# Refining an antibody Fv against a MoaD/ThiS family protein

The target is a MoaD/ThiS family protein from Thermoprotei, or possibly one domain of it: MNNFIKIKVRYLGSLSIEITSEEEYTFDQEISLRDLLKKLLERHEKLERVISSKGDLKPGYMMFINEIDYQLIGLDYVFKESSEIVIMPISHGGDI

The starting binder is an antibody Fv, a pair of heavy-chain and light-chain variable domains: VH: QVQLQESGPGLVKPSETLSLTCSISGVSVSGYALSWIRQSPGKGLEWIGYITRSETTYYNPSLKSRLTISVDTSKNQFSLKITSVTAADTAVYYCASYYYVDNKLYVYWGQGTPVTVSS VL: EIVLTQSPATLSVSPGGRASLSCRASQSNVYSFSWYQQKPGQAPRLVIYGSSRLATDISPRFSGSRSGTDFNLTISRMQSGDFAVYFCQQLYIGVFTFGQGTKLEIK

Folding the sequences together gives this model.
């Protein structure tokens, strides 16, 4: 019996229009946050201004994993359970 | 078992530099996001700054021009310097570390070290 | 900057009772939100993270929730160890902001 890891990705702000509002990925093995970001870029060329080819989040964007800022977690975090990721621009969604 | 311990002088003269060290045991400092927080009488908690696991630093904008935060992996230590201190910098200083594993967030705090700025 | 305003400043509750604490954010762009407990002479302790996720070793008598810019912490069946000061905290764009605290005391 296979255990799958499902990762829901939500795009907020202008990304919800430019990319999609949400999507889901299913993996049959563990995946790092960095490698997940590379896969998002592979699927959506328009994410090139958000995600570097090395799987880094570019300045001007923020990301939350299960409602925790990814900067507390680190890009080398390995998903072992299904999770939710939120990506959004740091636009004026708050005071900038 | 992760433990954090702040150390440094408890008394600092106005205009001088406050320098604190957080020693971490049980884990490597390089595996954690780390922050400094202070608490003054009657003012509650104030965040000072933090360093991410990718070694990006963020400083409280109101203190930024006076702050330096650094990590020494060889000593397993996390350091804070605040230059040109005034009485407003009198507080208990805490270091804290952040660790996320198995979909759970762990936050570890030191016991705090009081610092008084006085002539 | 996001300001977190806690209410009430002090809340008196009988042992075995229920406490409800509020924290209001000045802006809706709060995406990383936590509650901390602090007893006299001790460092703060994480109680809730991600608005509603229970921290390790925290009793399920603690519950967190969010409605828009309003965040709530409830504690059921109050025990002696629950009387403390509670702080809300958010993290946005690398900046932590704390509320001013709510003191929860024995009625």
């Amino acid at each position: 019996m296979n255990n799958f890891i499902k990762i829901k990705v939500r795009y907020l702000g202008s990304l919800s229009i430019e990319i999609t509002s949400e999507e889901e990925y299913t993996f049959d093995q563990e995946i790092s946050l960095r490698d997940l970001l590379k896969k998002l870029l592979e699927r959506h060329e328009k994410l090139e201004r958000v995600i570097s080819s090395k799987g880094d989040l570019k300045p001007g964007y923020m990301m939350f994993i299960n409602e925790i800022d990814y900067q507390l977690i680190g890009l080398d975090y390995v998903f072992k359970e299904s999770s939710e990721i939120v990506i959004m621009p740091i636009s004026h969604g708050g005071d900038i | 078992q992760v433990q954090l311990q702040e150390s440094g002088p408890g008394l600092v003269k106005p205009s001088e530099t406050l320098s604190l060290t957080c020693s971490i045991s049980g884990v490597s400092v390089s595996g954690y996001a780390l922050s400094w927080i202070r608490q003054s009488p009657g003012k509650g908690l104030e965040w000072i700054g933090y360093i991410t696991r990718s070694e990006t630093t963020y400083y409280n904008p109101s203190l930024k021009s006076r702050l330096t935060i650094s990590v020494d992996t060889s000593k397993n230590q996390f350091s804070l310097k605040i230059t040109s201190v005034t009485a407003a910098d009198t507080a208990v200083y805490y270091c804290a570390s952040y660790y996320y594993v198995d979909n759970k967030l762990y936050v570890y705090w030191g016991q705090g070290t009081p610092v008084t700025v006085s002539s | 900057e996001i300001v977190l305003t806690q209410s009430p400043a002090t809340l008196s509750v009988s042992p075995g009772g229920r406490a409800s604490l509020s924290c209001r954010a000045s802006q809706s762009n709060v995406y990383s939100f936590s509650w901390y407990q602090q007893k006299p002479g001790q460092a703060p302790r994480l109680v809730i993270y991600g608005s509603s996720r229970l921290a390790t070793d925290i009793s399920p008598r603690f519950s967190g929730s969010r409605s828009g810019t309003d965040f709530n912490l409830t504690i059921s069946r109050m025990q002696s160890g629950d009387f403390a000061v509670y702080f809300c905290q958010q993290l946005y764009i690398g900046v932590f902001t704390f509320g001013q605290g709510t003191k929860l005391e024995i009625k």

All structures and binding outcomes here are computed predictions, not measurements. Residues are numbered sequentially along each chain, not by an antibody scheme.

The site includes a helical stretch of the target, Gln71 to Ile73, whose Leu72 lies among heavy-chain Ala33, Tyr50 and Tyr98 and light-chain Leu91. A nearby target loop presents Asn66, Glu67 and Ile68, and both chains reach it. The light chain also covers the target's nonpolar strand residues Met62, Phe64 and Met88, and the loop beginning at Ile90.

## Light-chain Ser32 to Thr

Per the model, light-chain Ser32 to Thr probably boosts affinity over the starting design. In CDR-L1, serine rests against target Phe64, whereas threonine, which keeps the hydroxyl and adds a methyl group, only brushes target Phe64, Asp69 and Leu72. Heavy-chain Arg53 also loses its salt bridge to target Asp76, so the contacts do not explain the gain. This candidate becomes the best design so far.

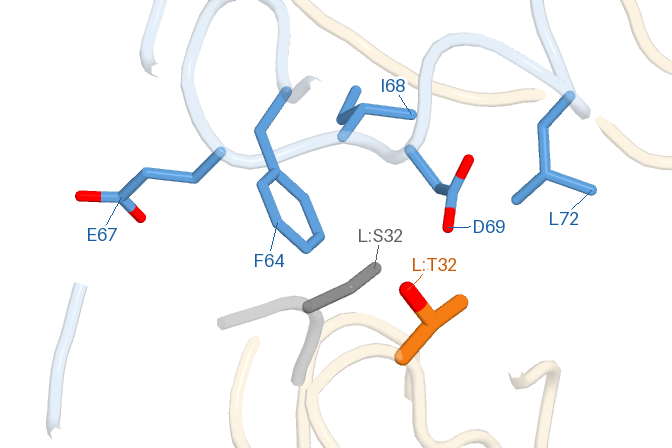
Light-chain Ser32 to Thr, with the old side chain gray, the new one orange, and target residues including Phe64, Asp69 and Leu72 blue. Each close-up shows one of several predicted models, with close polar atoms joined by dashes; only those that persist from model to model count as bonds in the text.

## Heavy-chain Leu105 to Thr

The heavy-chain Leu105 to Thr candidate is predicted to perform far worse than the best design so far. This CDR-H3 leucine grazes target Ile68, and with threonine no reliable complex emerges. A polar hydroxyl may be a poor neighbour for that hydrophobic side chain. Leucine stays.

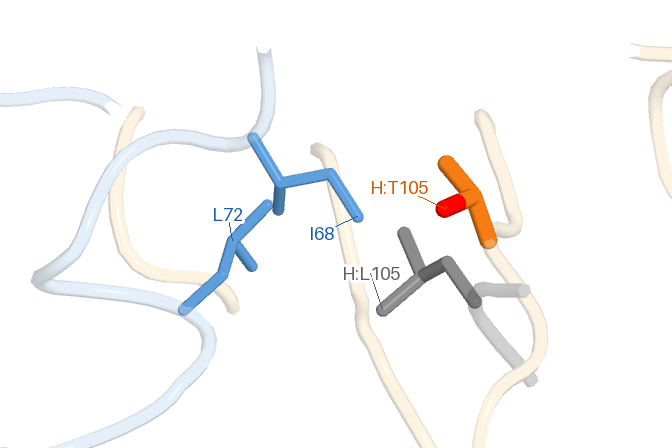
Heavy-chain Leu105 to Thr beside target Ile68 and Leu72.

## Light-chain Gly94 to Asp

Incorporating light-chain Gly94 to Asp is expected to reduce affinity. Glycine, in CDR-L3, hardly reaches target Gln71, while aspartate hydrogen-bonds to it. The new bond may not repay the cost of stripping water from a charged group, and the substitution is dropped.

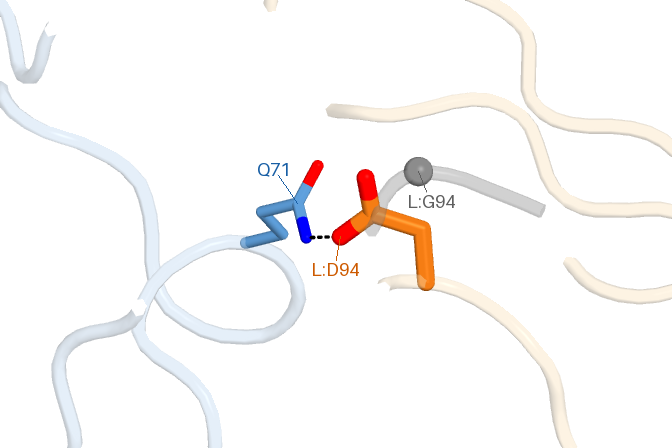
Light-chain Gly94 to Asp beside target Gln71.

## Heavy-chain Tyr100 to Gln and Asn103 to Ser, light-chain Tyr31 to Leu

With heavy-chain Tyr100 to Gln and Asn103 to Ser plus light-chain Tyr31 to Leu, the binder is predicted to grip far more loosely than the best design so far.

In CDR-H3, Gln100 retains tyrosine's packing against target Ile68, Ile73 and Tyr77, but hydrogen-bonds to Tyr77 instead of Asn66. Heavy-chain Ser103 bonds to target Asn66 and Glu81, which asparagine only skims. In CDR-L1, Leu31 still covers target Met62, Phe64 and Met88 but gives up contact with Ile96 and a bond to the Gly94 backbone. Heavy-chain Tyr58 also loses its bond to target Gln71. Removing the tyrosines may outweigh the new bonds, though the effects cannot be separated. None of the three is kept.

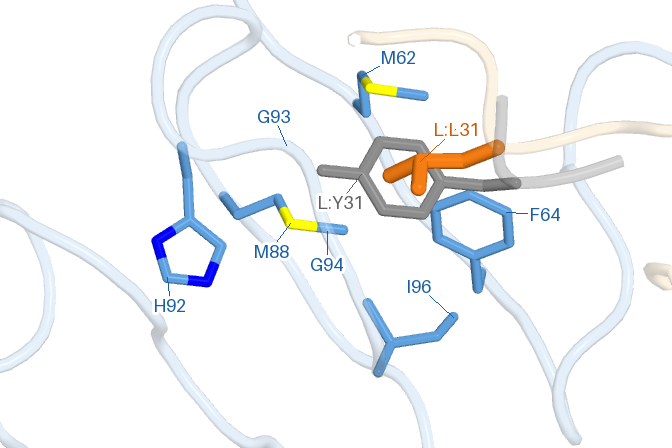
Light-chain Tyr31 to Leu among target Met62, Phe64, Met88 and Gly94.

## Heavy-chain Tyr100 to Phe, light-chain Thr32 to Ile and Ile93 to Val

If you combine heavy-chain Tyr100 to Phe with light-chain Thr32 to Ile and Ile93 to Val, predicted binding drops sharply. Phenylalanine lacks the hydroxyl for bonding to target Asn66, isoleucine puts nonpolar bulk near target Asp69, and valine shortens a CDR-L3 side chain lying against target Met62 and Ile90. Each looks modest, yet together they leave the binding geometry uncertain. No single cause can be assigned, and all are discarded.

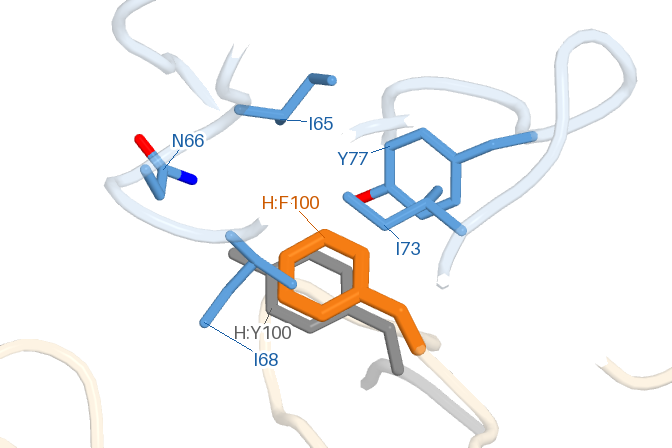
Heavy-chain Tyr100 to Phe near target Asn66, Ile68, Ile73 and Tyr77.

## Heavy-chain Leu105 to Pro

According to the model, heavy-chain Leu105 to Pro probably raises affinity. Proline settles against target Ile68, which leucine only grazes in this design. Its compact ring keeps the position nonpolar, which plausibly suits that neighbour. This candidate, which also carries light-chain Thr32, is now the best design so far.

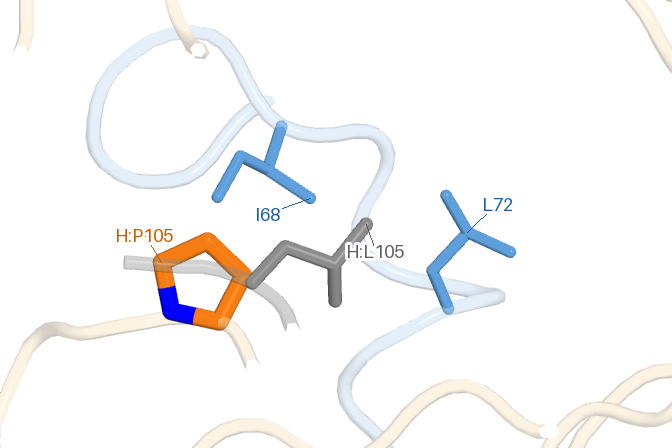
Heavy-chain Leu105 to Pro beside target Ile68 and Leu72.

## Light-chain Thr32 to Ile

The candidate with light-chain Thr32 to Ile alone performs far worse in the prediction. In the best design so far, threonine hydrogen-bonds to the backbone of target Asp69. Isoleucine's side chain cannot do so, and the binder finds no convincing placement. The position seems to need a small hydroxyl-bearing residue, and threonine remains.

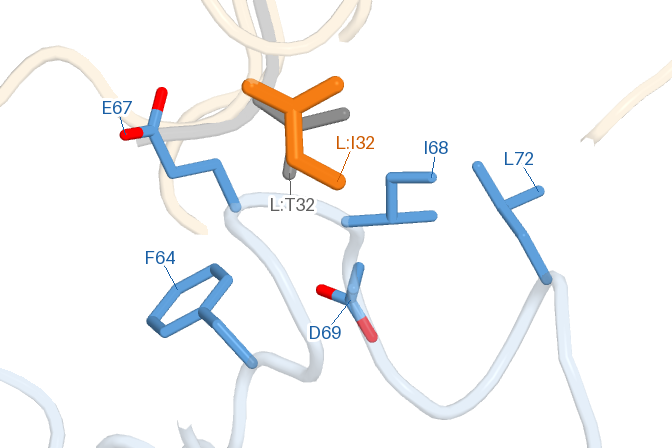
Light-chain Thr32 to Ile, overlaid on the earlier design's pose, near target Phe64, Ile68 and Asp69.

## Light-chain Asn29 to Asp

Introducing light-chain Asn29 to Asp is predicted to cut affinity severely. This CDR-L1 asparagine has no consistent target contact at this stage, and the candidate yields no dependable complex, so contacts do not explain the loss. Since the side chains are similar in shape, the added negative charge is a possible cause. Asparagine is retained.

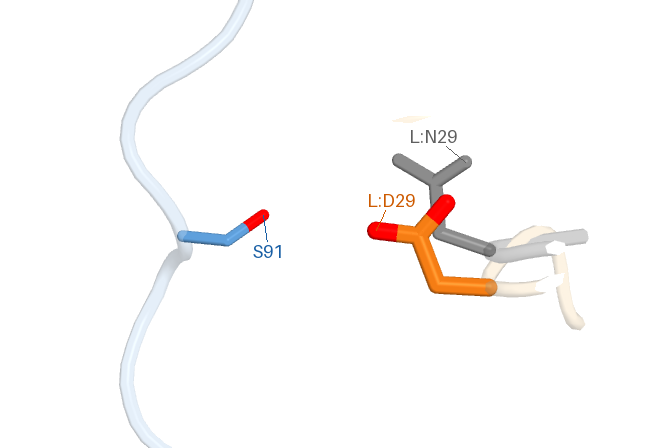
Light-chain Asn29 to Asp, overlaid on the earlier design's pose, near target Ser91.

## Heavy-chain Tyr58 to Arg

Once heavy-chain Tyr58 to Arg is made, the modelled binder holds the target far more loosely than the best design so far does. Both residues hydrogen-bond from CDR-H2 to target Gln71, and heavy-chain Tyr50 even gains a bond to it. The contacts leave the loss unexplained, although a rigid aromatic ring may support this region better than a flexible, charged chain. Tyrosine stays.

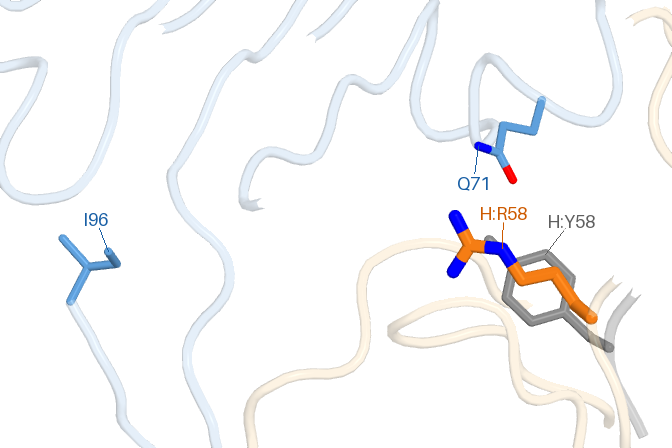
Heavy-chain Tyr58 to Arg with target Gln71 and Ile96.

## Heavy-chain Tyr100 to Met

If you change heavy-chain Tyr100 to Met, computed binding falls steeply. Methionine preserves the packing against target Ile68, Ile73 and Tyr77 but loses the hydrogen bond to Asn66. Made alone, this substitution suggests that hydrophobic contact is not enough here. A need for both ring and hydroxyl would also fit the glutamine and phenylalanine candidates. Methionine is rejected.

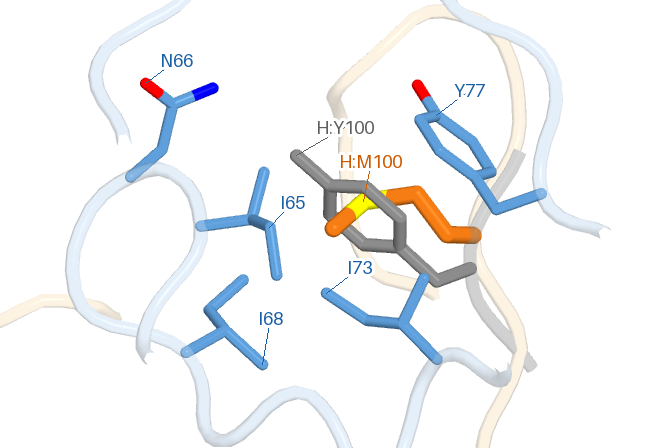
Heavy-chain Tyr100 to Met among target Asn66, Ile68, Ile73 and Tyr77.

## Light-chain Gly50 to Lys

Per the model, light-chain Gly50 to Lys probably lowers affinity a great deal. This CDR-L2 glycine lightly touches target Glu67. Lysine could in principle pair with that acid, but the binder cannot be placed with confidence, perhaps because a long side chain has no room. Glycine is kept.

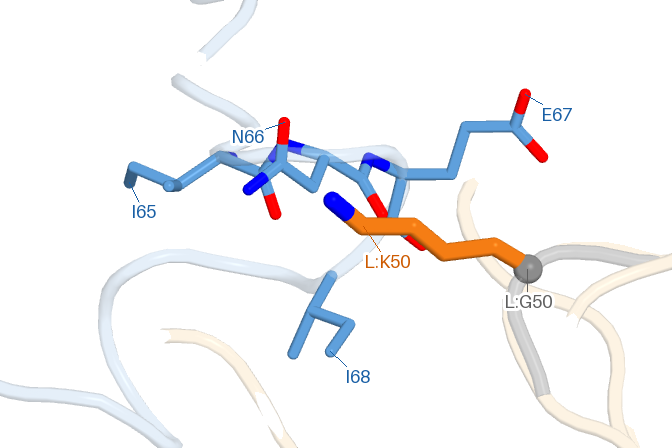
Light-chain Gly50 to Lys, overlaid on the earlier design's pose, by target Asn66, Glu67 and Ile68.

## Light-chain Tyr92 to Asn

The light-chain Tyr92 to Asn candidate is predicted to fare much worse than the best design so far. The CDR-L3 tyrosine lies against target Met62, and aromatic rings pair well with methionine. Small, polar asparagine probably cannot replace that surface, though its complex is too uncertain to inspect. The substitution is set aside.

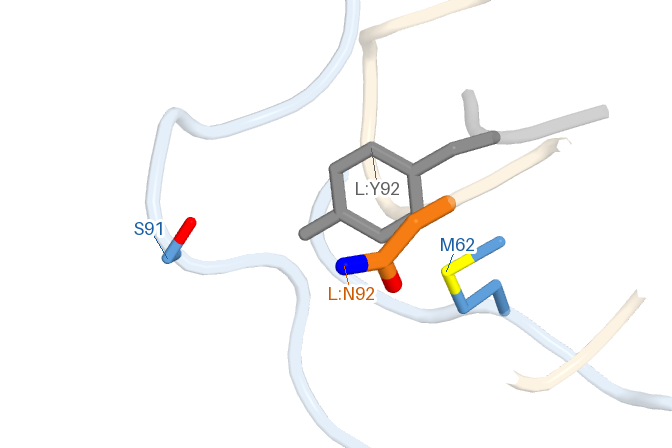
Light-chain Tyr92 to Asn near target Met62 and Ser91.

## Heavy-chain Val101 to Glu, light-chain Ile93 to Asp and Gly94 to Asn

Incorporating heavy-chain Val101 to Glu with light-chain Ile93 to Asp and Gly94 to Asn is expected to boost affinity. In CDR-H3, Glu101 only brushes target Tyr77, as valine does. Light-chain Asp93 stays against target Ile90 but leaves Met62, while light-chain Asn94 adds a hydrogen bond to target Gln71 without the charge of the earlier aspartate.

Elsewhere, heavy-chain Tyr50 gains packing against target Leu72, heavy-chain Asn103 bonds to target Asn66, and light-chain Tyr92 bonds to the backbone of target Ser91. The interface may be seating better as a whole, and no single substitution can take the credit. All three pass into the best design so far.

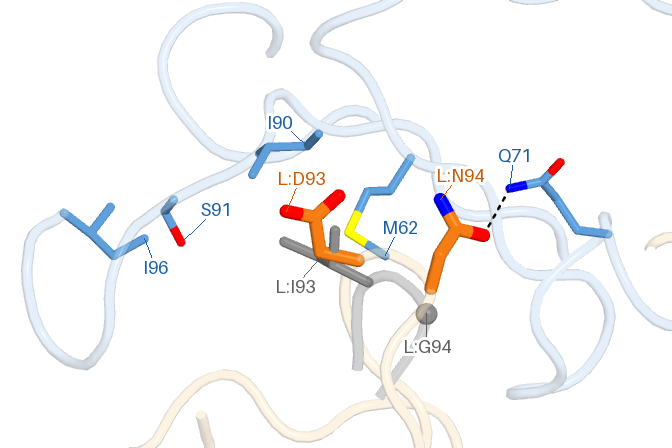
Light-chain Ile93 to Asp and Gly94 to Asn with target Met62, Gln71, Ile90 and Ser91.

## Heavy-chain Tyr50 to Lys and Asp102 to Leu, light-chain Tyr92 to Thr

With heavy-chain Tyr50 to Lys and Asp102 to Leu plus light-chain Tyr92 to Thr, the predicted grip is far looser. Lysine brings a charge where a CDR-H2 ring meets target Leu72. Leucine replaces a CDR-H3 acid that skims target Tyr77, Lys80 and Glu81, and threonine removes a ring lying against target Met62 and Ile90. Lost aromatic packing is a plausible cause, but no trustworthy complex is available to check it. None is carried forward.

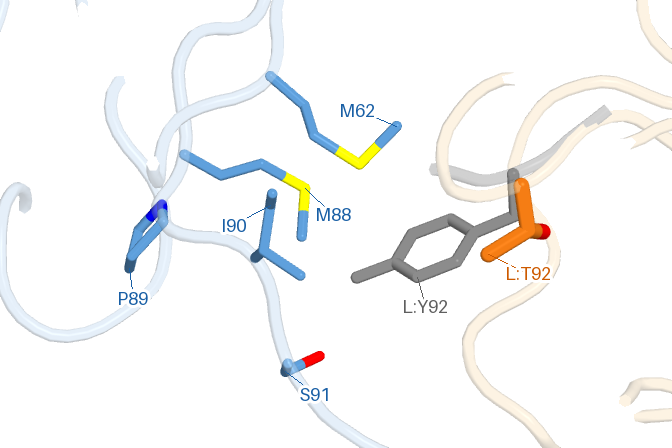
Light-chain Tyr92 to Thr, overlaid on the earlier design's pose, near target Met62, Ile90 and Ser91.

## Light-chain Asn29 to Asp, with Asp93 and Asn94 present

If you make light-chain Asn29 to Asp in this newer background, predicted binding again falls sharply. Asparagine now hydrogen-bonds to the backbone of target Ser91, which aspartate scarcely reaches. Heavy-chain Tyr58 gains a bond to target Gln71, but heavy-chain Arg53 loses its backbone bond there, and heavy-chain Tyr98 comes off target Ile68. Losses in both backgrounds suggest that this spot prefers a neutral amide to an acid. Asparagine stays.

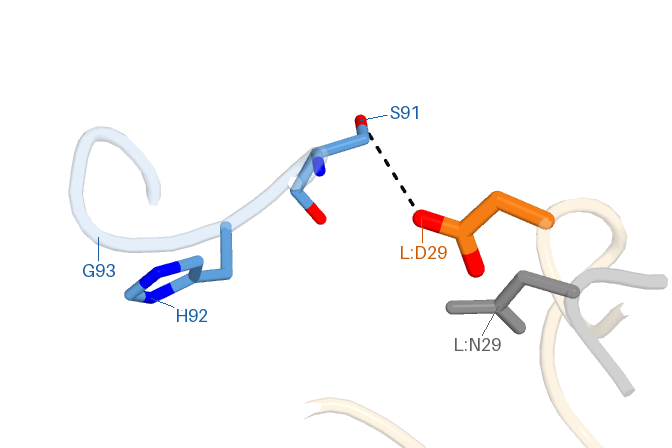
Light-chain Asn29 to Asp beside target Ser91, His92 and Gly93.

## Heavy-chain Asp102 to Phe, light-chain Arg53 to Gly and Leu91 to Phe

The model indicates that heavy-chain Asp102 to Phe with light-chain Arg53 to Gly and Leu91 to Phe probably lowers affinity greatly. The first replaces a lightly engaged acid with a bulky ring. The second removes CDR-L2's salt bridge to target Glu67 and its packing against Asn66, while the third may crowd CDR-L3 against target Asp69 and Leu72. The bound arrangement is unresolved and any of them could contribute, so all are left behind.

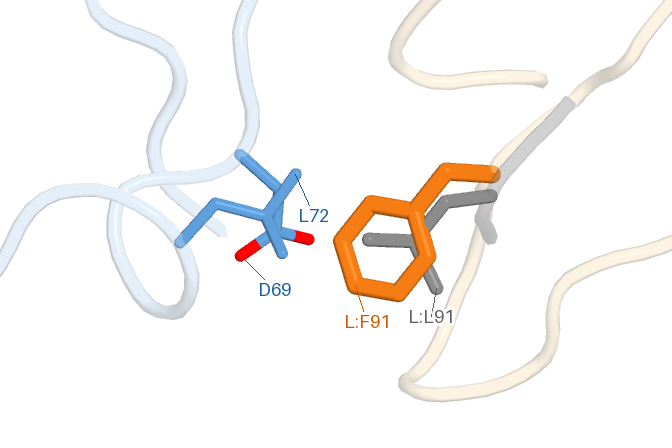
Light-chain Leu91 to Phe, overlaid on the earlier design's pose, beside target Asp69 and Leu72.

## Heavy-chain Pro105 to Leu

The heavy-chain Pro105 to Leu candidate, which restores the starting residue, is predicted to perform on par with the best design so far. Here both residues sit against target Ile68. Other contacts shift: heavy-chain Asn103 loses bonds to target Tyr77 and Ser82, while light-chain Tyr31 gains packing against target Leu12 and Glu67. Proline's earlier advantage thus appears to depend on its surroundings. With no clear gain, proline stays.

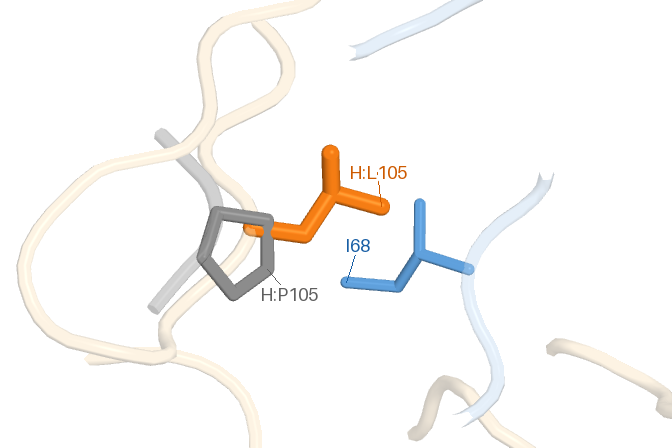
Heavy-chain Pro105 to Leu beside target Ile68.

## Heavy-chain Tyr58 to Gly

Introducing heavy-chain Tyr58 to Gly is expected to reduce affinity drastically. Tyrosine now makes only glancing contact with target Gln71, too little to explain why the glycine candidate has no well-defined binding position. As the arginine candidate also suggests, the ring may help shape the binder's own surface. Tyrosine is kept.

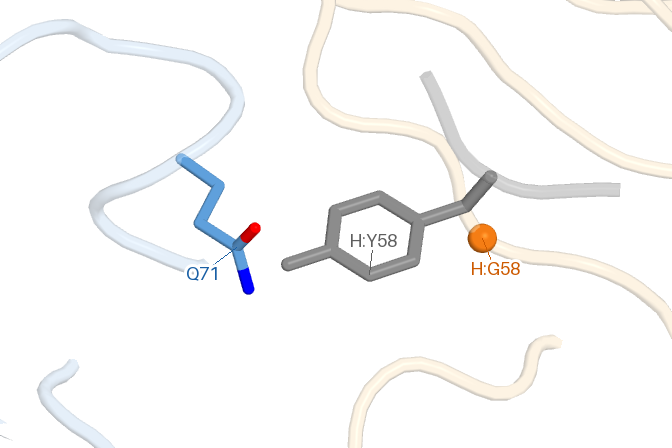
Heavy-chain Tyr58 to Gly beside target Gln71.

## The final design

The best design overall carries heavy-chain Val101 to Glu and Leu105 to Pro, with light-chain Ser32 to Thr, Ile93 to Asp and Gly94 to Asn. It is predicted to bind far better than the start, and its interface is modelled with confidence.

Its sequence is: VH: QVQLQESGPGLVKPSETLSLTCSISGVSVSGYALSWIRQSPGKGLEWIGYITRSETTYYNPSLKSRLTISVDTSKNQFSLKITSVTAADTAVYYCASYYYEDNKPYVYWGQGTPVTVSS VL: EIVLTQSPATLSVSPGGRASLSCRASQSNVYTFSWYQQKPGQAPRLVIYGSSRLATDISPRFSGSRSGTDFNLTISRMQSGDFAVYFCQQLYDNVFTFGQGTKLEIK

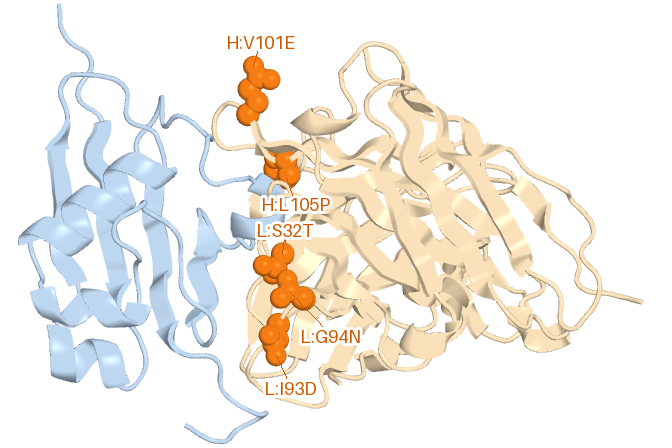
The whole final complex, with the target pale blue, the binder pale orange, and side chains that differ from the start as orange spheres.

## What this target wants from a binder

The predictions favor nonpolar cover for target Ile68 and Leu72, supplied by residues such as heavy-chain Tyr50 and Tyr98 and light-chain Tyr49 and Leu91. Heavy-chain position 105 accepts proline or leucine. Single substitutions support tyrosine at heavy-chain 100, where it both packs and bonds to target Asn66, at light-chain 92, against target Met62, and at heavy-chain 58, despite its sparse contact.

Around this core, they favor small, neutral hydrogen-bonding groups: light-chain Thr32 at the backbone of target Asp69, and light-chain Asn29 at that of target Ser91. Light-chain Asn94, facing target Gln71, is supported only together with light-chain Asp93 and heavy-chain Glu101. Heavy-chain and light-chain Arg53 pair with target Asp76 and Glu67 respectively, though neither is tested alone.

The predictions argue against replacing those three tyrosines, placing aspartate at light-chain 29 or 94, putting threonine at heavy-chain 105, or introducing bulky residues such as isoleucine at light-chain 32 and lysine at light-chain 50. On this surface, an added hydrogen bond does not by itself mean tighter predicted binding.